Substitutions in a nanobody directed at a sulfurtransferase

The target was a sulfurtransferase from a Rhodospirillaceae bacterium: MKSIAPAAALKLITAKTAMMIDVREADEYDYENIPGSLLQSLSFFDAELFPDLKDKTLIIMCKAGMRSAAVIKQLEEVGYSDIYNLEGGIVAWEEAKFETEGKKYEALDYQI

The starting binder was a nanobody: EVQLVESGGGLVQAGGSLRLSCVASGIIDEDYGMAWYRQPPGNERDWVATIEDGRPYYADSVKGRFTVSRDNAKNTLYLQMNSLEPEDTATYYCWDNSSKIWGQGTLVTVSS

Backbone model:
Amino acid sequence: MKSIAPAAALKLITAKTAMMIDVREADEYDYENIPGSLLQSLSFFDAELFPDLKDKTLIIMCKAGMRSAAVIKQLEEVGYSDIYNLEGGIVAWEEAKFETEGKKYEALDYQI
Amino acid sequence: EVQLVESGGGLVQAGGSLRLSCVASGIIDEDYGMAWYRQPPGNERDWVATIEDGRPYYADSVKGRFTVSRDNAKNTLYLQMNSLEPEDTATYYCWDNSSKIWGQGTLVTVSS
Repeated sequence: MKSIAPAAALKLITAKTAMMIDVREADEYDYENIPGSLLQSLSFFDAELFPDLKDKTLIIMCKAGMRSAAVIKQLEEVGYSDIYNLEGGIVAWEEAKFETEGKKYEALDYQI
Repeated sequence: EVQLVESGGGLVQAGGSLRLSCVASGIIDEDYGMAWYRQPPGNERDWVATIEDGRPYYADSVKGRFTVSRDNAKNTLYLQMNSLEPEDTATYYCWDNSSKIWGQGTLVTVSS
């Protein structure tokens, strides 16, 4: 299973040469997510219903890399090969001080 | 130092049940997830089930037959396997995401 560090992932997403897929639950995504990521929760994941993205570079992410590893295993079984696990998930992304968005910032967005 | 010890594997007839246990020795962070993987003879290690923040996730091939659970007081991960099929024959491995350690594996053989 291939992995990618947050800094390298950020470069690919910024260049629009990779797509980021968030496999966490919807409430986790709503609270805090990586801008531009697409939600495809593991709990509802079905490789047959997953969009045909075999011609794209995919970065699969979750909280800390475990749920994304489960999704990657299932996608590899149906022929995905240009697919990466985001090392350390959104936790490592935040540790690197990269941008996130979501309801987390609504409580902090006071009119001052 | 963290170690993971799986147990409960064995020989069972098709349609039977087994319960696997994975006991963690040492300090693990219960906020991180744990998972079961399996390696069929001559094949790659496949994802089976994950539990993270009390939420279980299952591969399609085991959904409805297997139940993952965790007893945090005993540092033990469980896998209840019902309606076993010959295709479930594999070495089953426990994974802890906080320590990033695999267990040694426990062999499950399902005969027809």

The site centred on target M66 and R67, neighbours in a helix. Around them the target offered nonpolar L42, A64, A70 and V91, acidic E25, D27 and E28, and basic K63 and K73. Numbering runs sequentially along each chain and follows no antibody scheme. All structures and effects on binding were computed, so they are plausible estimates rather than measurements.

The starting nanobody served as the running best. The first design combined A35→L in CDR1 with R55→N in CDR2. A35 had grazed target M66, while R55 formed salt bridges with target E25 and D27. Swapped in, the pair greatly impaired predicted binding. No reliable pose emerged. Removing a positive charge from an acidic patch was a plausible cause, though the leucine may have contributed.

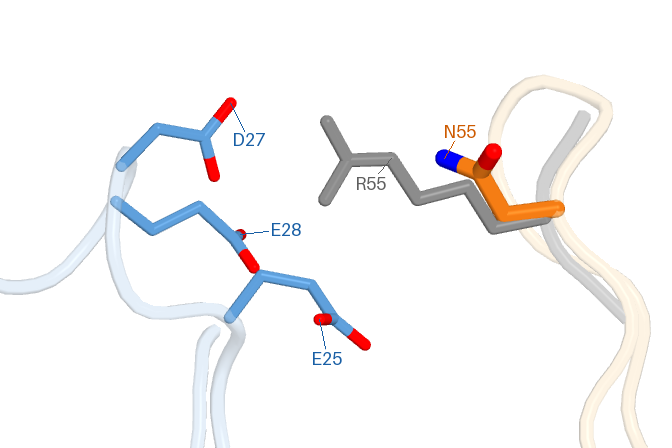
R55→N near target E25, D27 and E28, with the old side chain gray, the new one orange and target residues blue. Here and below, any dashes link polar atoms that lie close in one sampled model; some don't hold up in repeat predictions, and the text doesn't count them.

Next came Y32→E and E52→I. Y32, in CDR1, had rested on target A64, and E52, in CDR2, lay against target M66 and paired with target R67. With both substitutions, the modelled hold loosened sharply. The binder could not be placed with confidence, perhaps because it had given up a ring and a salt bridge together.

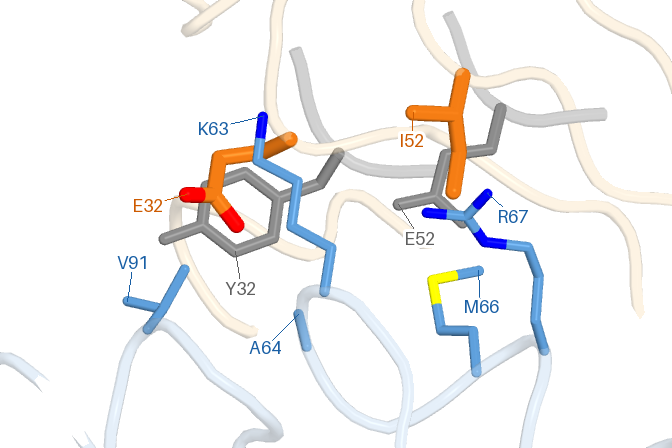
E52→I and Y32→E near target K63, A64, M66 and R67.

The binder was then changed by G33→E and M34→W, at CDR1 positions that only brushed target M66. What followed was a large predicted impairment. The pose was uncertain, and the added bulk may have crowded the interface or distorted the loop.

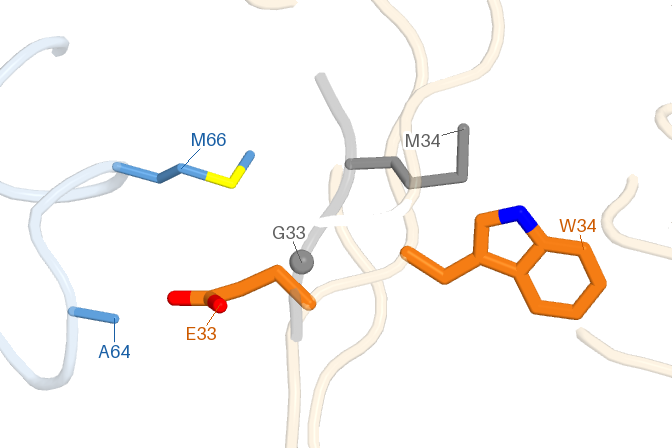
G33→E and M34→W near target A64 and M66.

Another design joined R55→H, at the arginine bridging target E25 and D27, to N97→W, at a CDR3 residue lying on target M66. It was computed to be a steep regression from the running best, with no dependable pose. Histidine is short and mostly neutral, and tryptophan is bulky, so either could have been responsible.

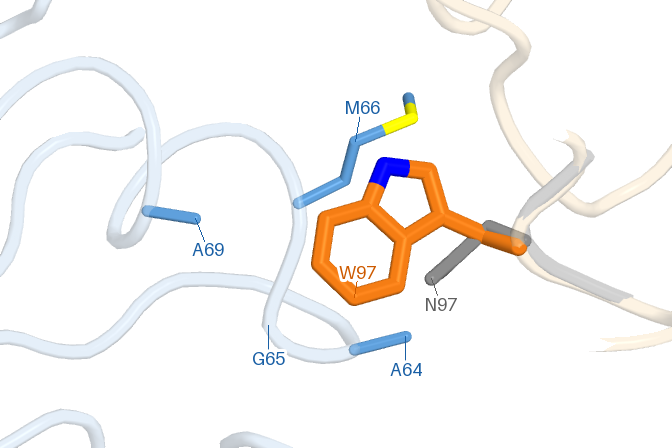
N97→W near target A64, G65, M66 and A69.

Y57→R was tried alone. This CDR2 tyrosine had hydrogen bonded to target E25 and R67 and lain against target L42, S43 and R67. With arginine installed, the nanobody was predicted to be a far inferior binder. Its placement was unresolved, but a positive charge beside target R67 seemed a poor replacement for a ring.

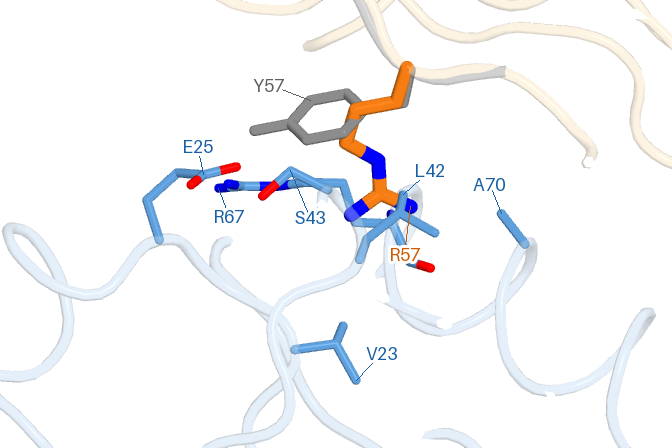
Y57→R near target E25, L42, S43 and R67.

G33→R put a long, charged side chain where glycine had skimmed target M66. Introduced into the running best, it severely weakened modelled binding and left no trustworthy pose. Glycine's sparse contacts need not have meant that there was room to fill.

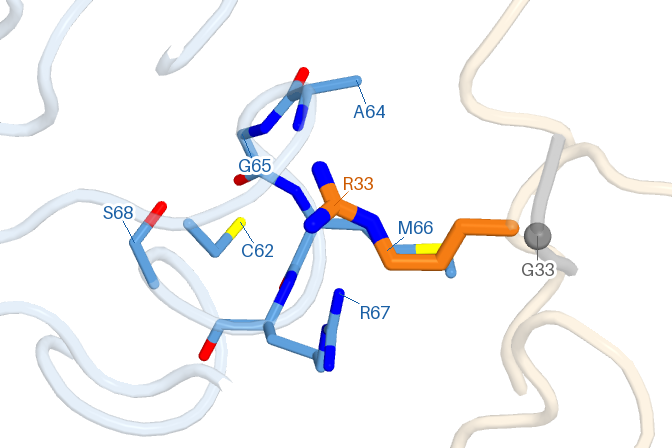
G33→R near target A64, G65, M66 and R67.

A35→W and I51→A altered a CDR1 and a CDR2 residue, both at the fringe of target M66. With these, the predicted grip slackened greatly. No clear pose was available to explain why, although such changes in size could have disturbed the nanobody's own packing.

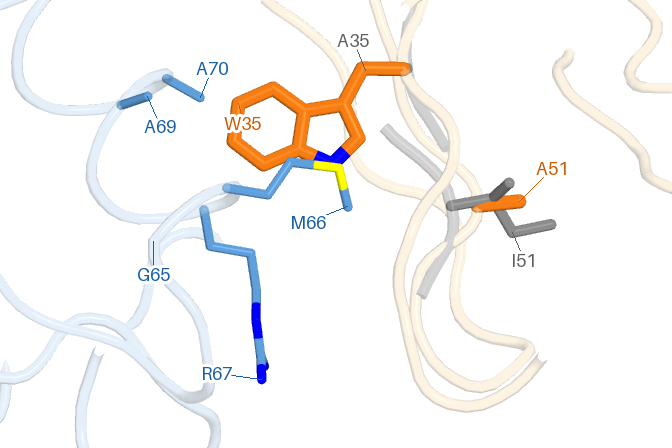
A35→W and I51→A near target M66, R67 and A70.

The next substitutions were E52→N, at the partner of target R67, and W95→I, at a CDR3 ring resting on target M66. The computed consequence was a major impairment, without a credible pose. The lost charge, the lost ring or both may have mattered.

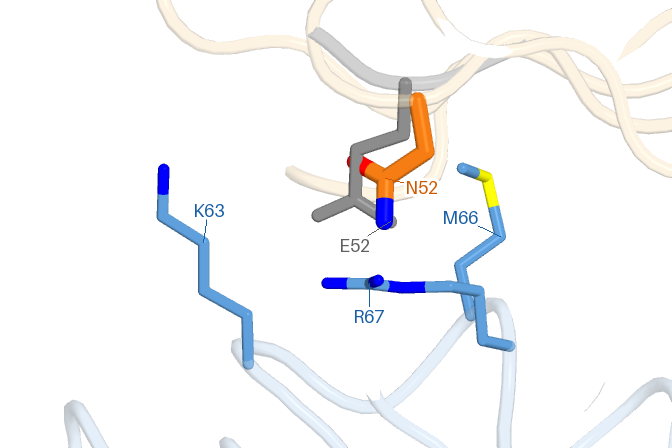
E52→N near target K63, M66 and R67.

Y32→I and Y57→F replaced two tyrosines, the first touching target A64 and the second hydrogen bonding to target E25 and R67. The design was a predicted improvement and became the running best. I32 still met target A64, and F57 lay against target R67. Elsewhere, binder D31 and D46 gained salt bridges to target K63 and K73 respectively, and binder E52 reached target K63. The hydrogen bonds of Y57 were apparently dispensable, though neither substitution could be credited alone.

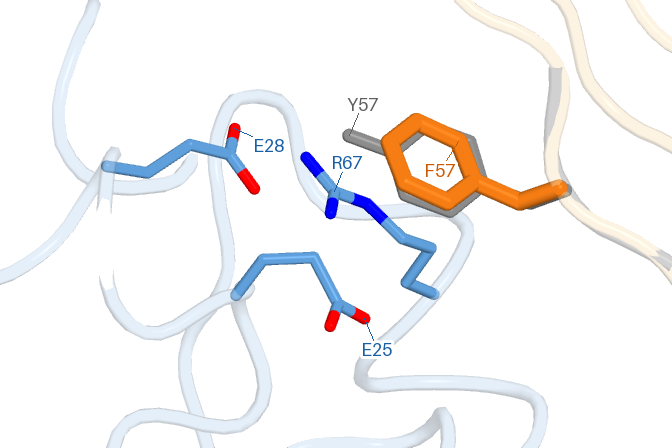
Y57→F near target E25, E28 and R67.

With I32 and F57 carried forward, F57→I exchanged the ring on target R67 for a branched side chain. This was expected to make an inferior binder. I57 touched target L42 and A70 instead. Binder E52 gained hydrogen bonds to the target backbone, but framework residues R45 and D46 lost their links to target K73. A flat ring probably suited the arginine better.

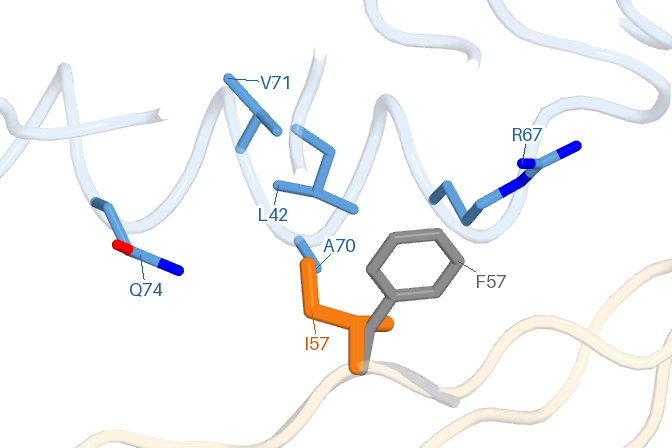
F57→I near target L42, R67 and A70.

D31→R and I32→E changed the CDR1 residues that paired with target K63 and touched target A64. Placed in the running best, they strongly reduced predicted binding. Both new side chains scarcely reached those partners, and binder D46 lost its bridge to target K73. Arginine was presumably unwelcome beside a lysine, as was glutamate on a nonpolar surface, but their effects were not separated.

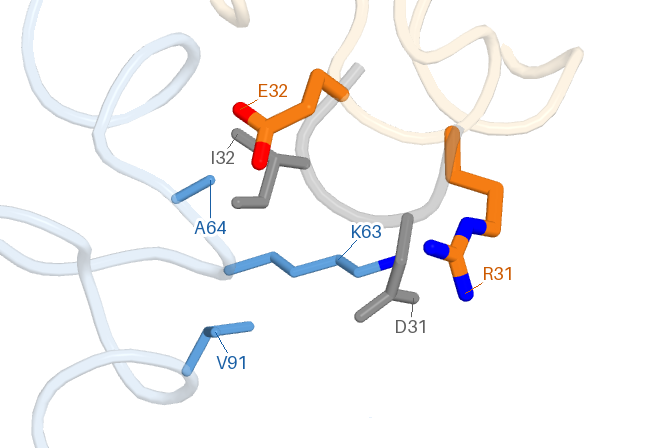
D31→R and I32→E near target K63, A64 and V91.

F57→R again put arginine in place of a ring lying on target R67. With it, the computed hold weakened drastically, and no pose was convincing. The agreement with Y57→R supported the inference that positive charge fitted poorly here.

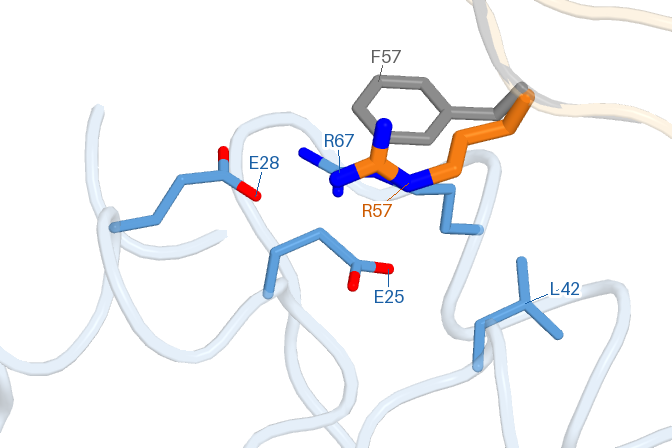
F57→R near target E25, E28, L42 and R67.

The binder was next changed by R55→Y. In the running best, R55 lay along target E25 and E28 and bridged to target D27. A predicted impairment followed. Tyrosine touched target E25, E28 and R67, but the pose shifted, and the salt bridges from binder D31 and D46 disappeared along with the one to target D27. Packing alone seemed unable to replace the charge.

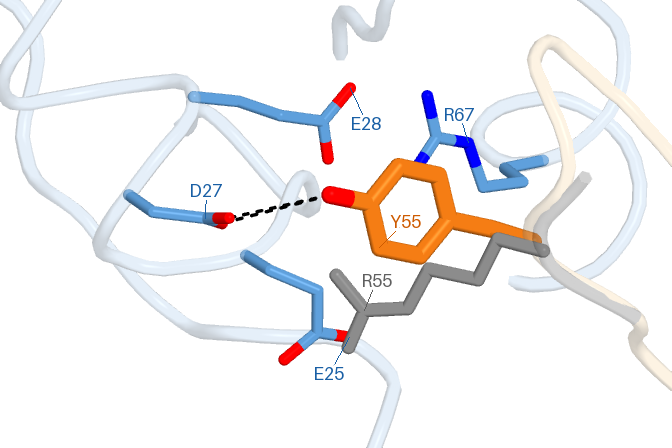
R55→Y near target E25, D27, E28 and R67.

F57→L offered target R67 a leucine where it had met phenylalanine. The model indicated a large step back from the running best, with no settled pose. Together with F57→I, this suggested that hydrophobicity was insufficient, although the contacts did not explain why leucine fared worse than isoleucine.

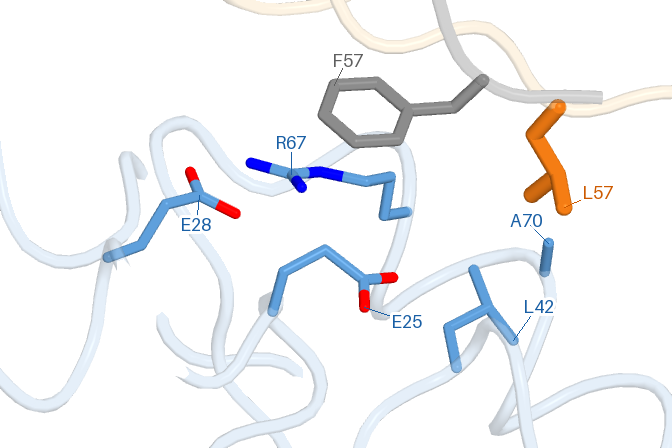
F57→L near target E25, L42, R67 and A70.

D31→Q removed the charge that paired with target K63 and lengthened the side chain. With glutamine installed, the design was predicted to be a superior binder, and it became the running best. Q31 rested against target V91, while binder D53 took up a salt bridge with target K63. The likely benefit was added packing with the lysine still paired.

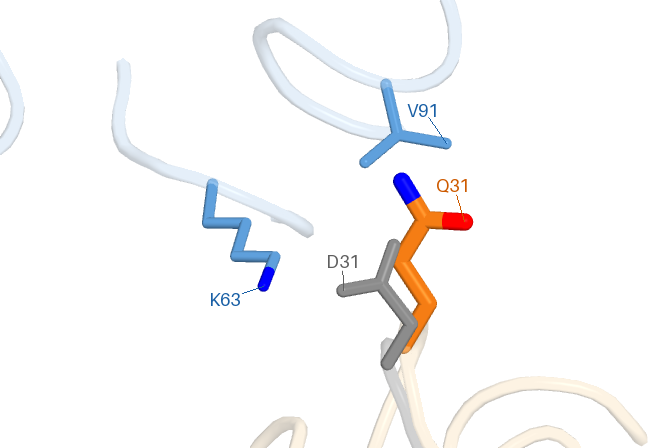
D31→Q near target K63 and V91.

With Q31 retained, G33→A added a methyl group at the glycine bordering target M66. This substitution greatly impaired computed binding and left the pose in doubt. Every replacement tried here had fared badly, suggesting either very little space or a backbone shape that needed glycine.

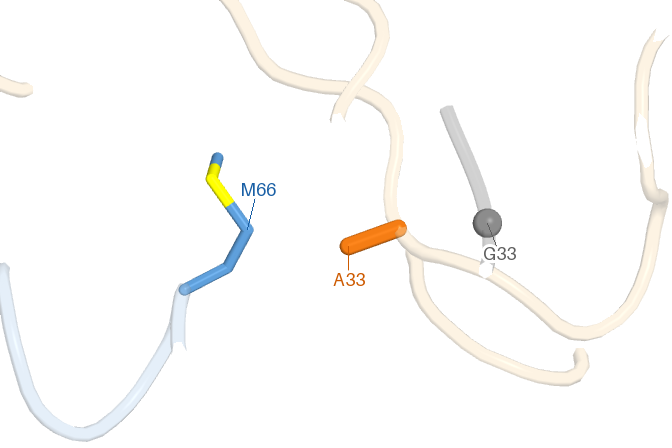
G33→A near target M66.

W95→Y shrank a CDR3 ring that by now only grazed target M66. The predicted hold was essentially unchanged, and the running best kept W95. Y95 settled against target M66 while binder E52 lost its contact there, so gain and loss may have cancelled.

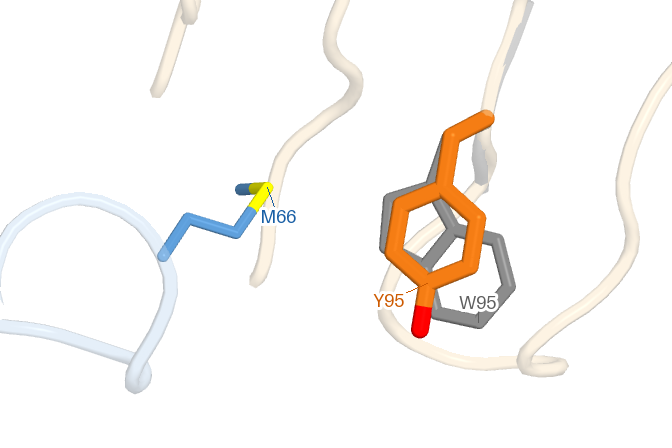
W95→Y near target M66.

T50→G and F57→S trimmed CDR2 side chains that had covered target M66 and R67 respectively. What followed was a large fall in predicted binding. G50 made no lasting contact, although S57 still touched target R67. Binder Q31 and I32 left target V91, and binder W47 left target L42. Removing so much central bulk probably unsettled the edges too.

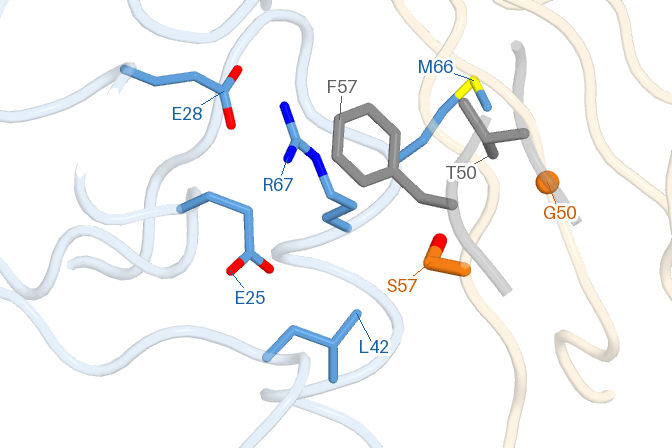
T50→G and F57→S near target L42, M66 and R67.

The best design overall carried D31→Q, Y32→I and Y57→F. It had a confidently modelled interface and was predicted to bind far better than the start: EVQLVESGGGLVQAGGSLRLSCVASGIIDEQIGMAWYRQPPGNERDWVATIEDGRPFYADSVKGRFTVSRDNAKNTLYLQMNSLEPEDTATYYCWDNSSKIWGQGTLVTVSS

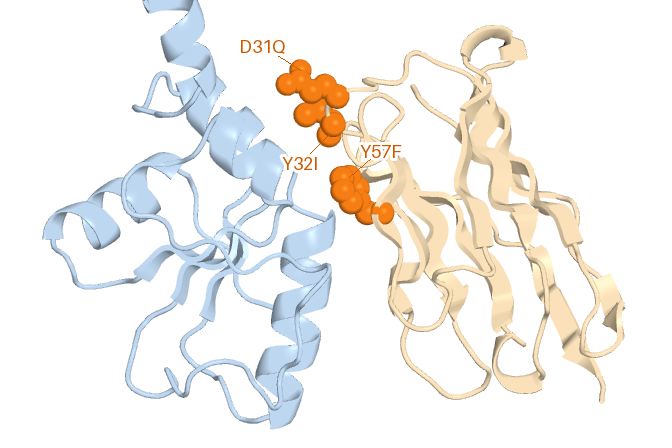
The whole final complex, with the target pale blue, the binder pale orange and the side chains that differ from the start as orange spheres.

For this target, the predictions favoured an aromatic ring at binder position 57 against target R67, glycine at binder position 33, and arginine at binder position 55 facing the acidic patch around target D27. They also favoured uncharged side chains against target V91, namely Q31 and I32, although only the glutamine was tested alone.

The rest of the favoured interface was supported by modelled contacts rather than isolated substitutions. Binder T50, E52 and N97 surrounded target M66, and binder W47 covered target L42 and A70. The binder's acidic E52, D53 and D46 paired with target R67, K63 and K73 respectively. The predictions argued against adding a side chain at binder position 33, removing the charge at 55, putting an aliphatic or positive residue at 57, and combining arginine at 31 with glutamate at 32.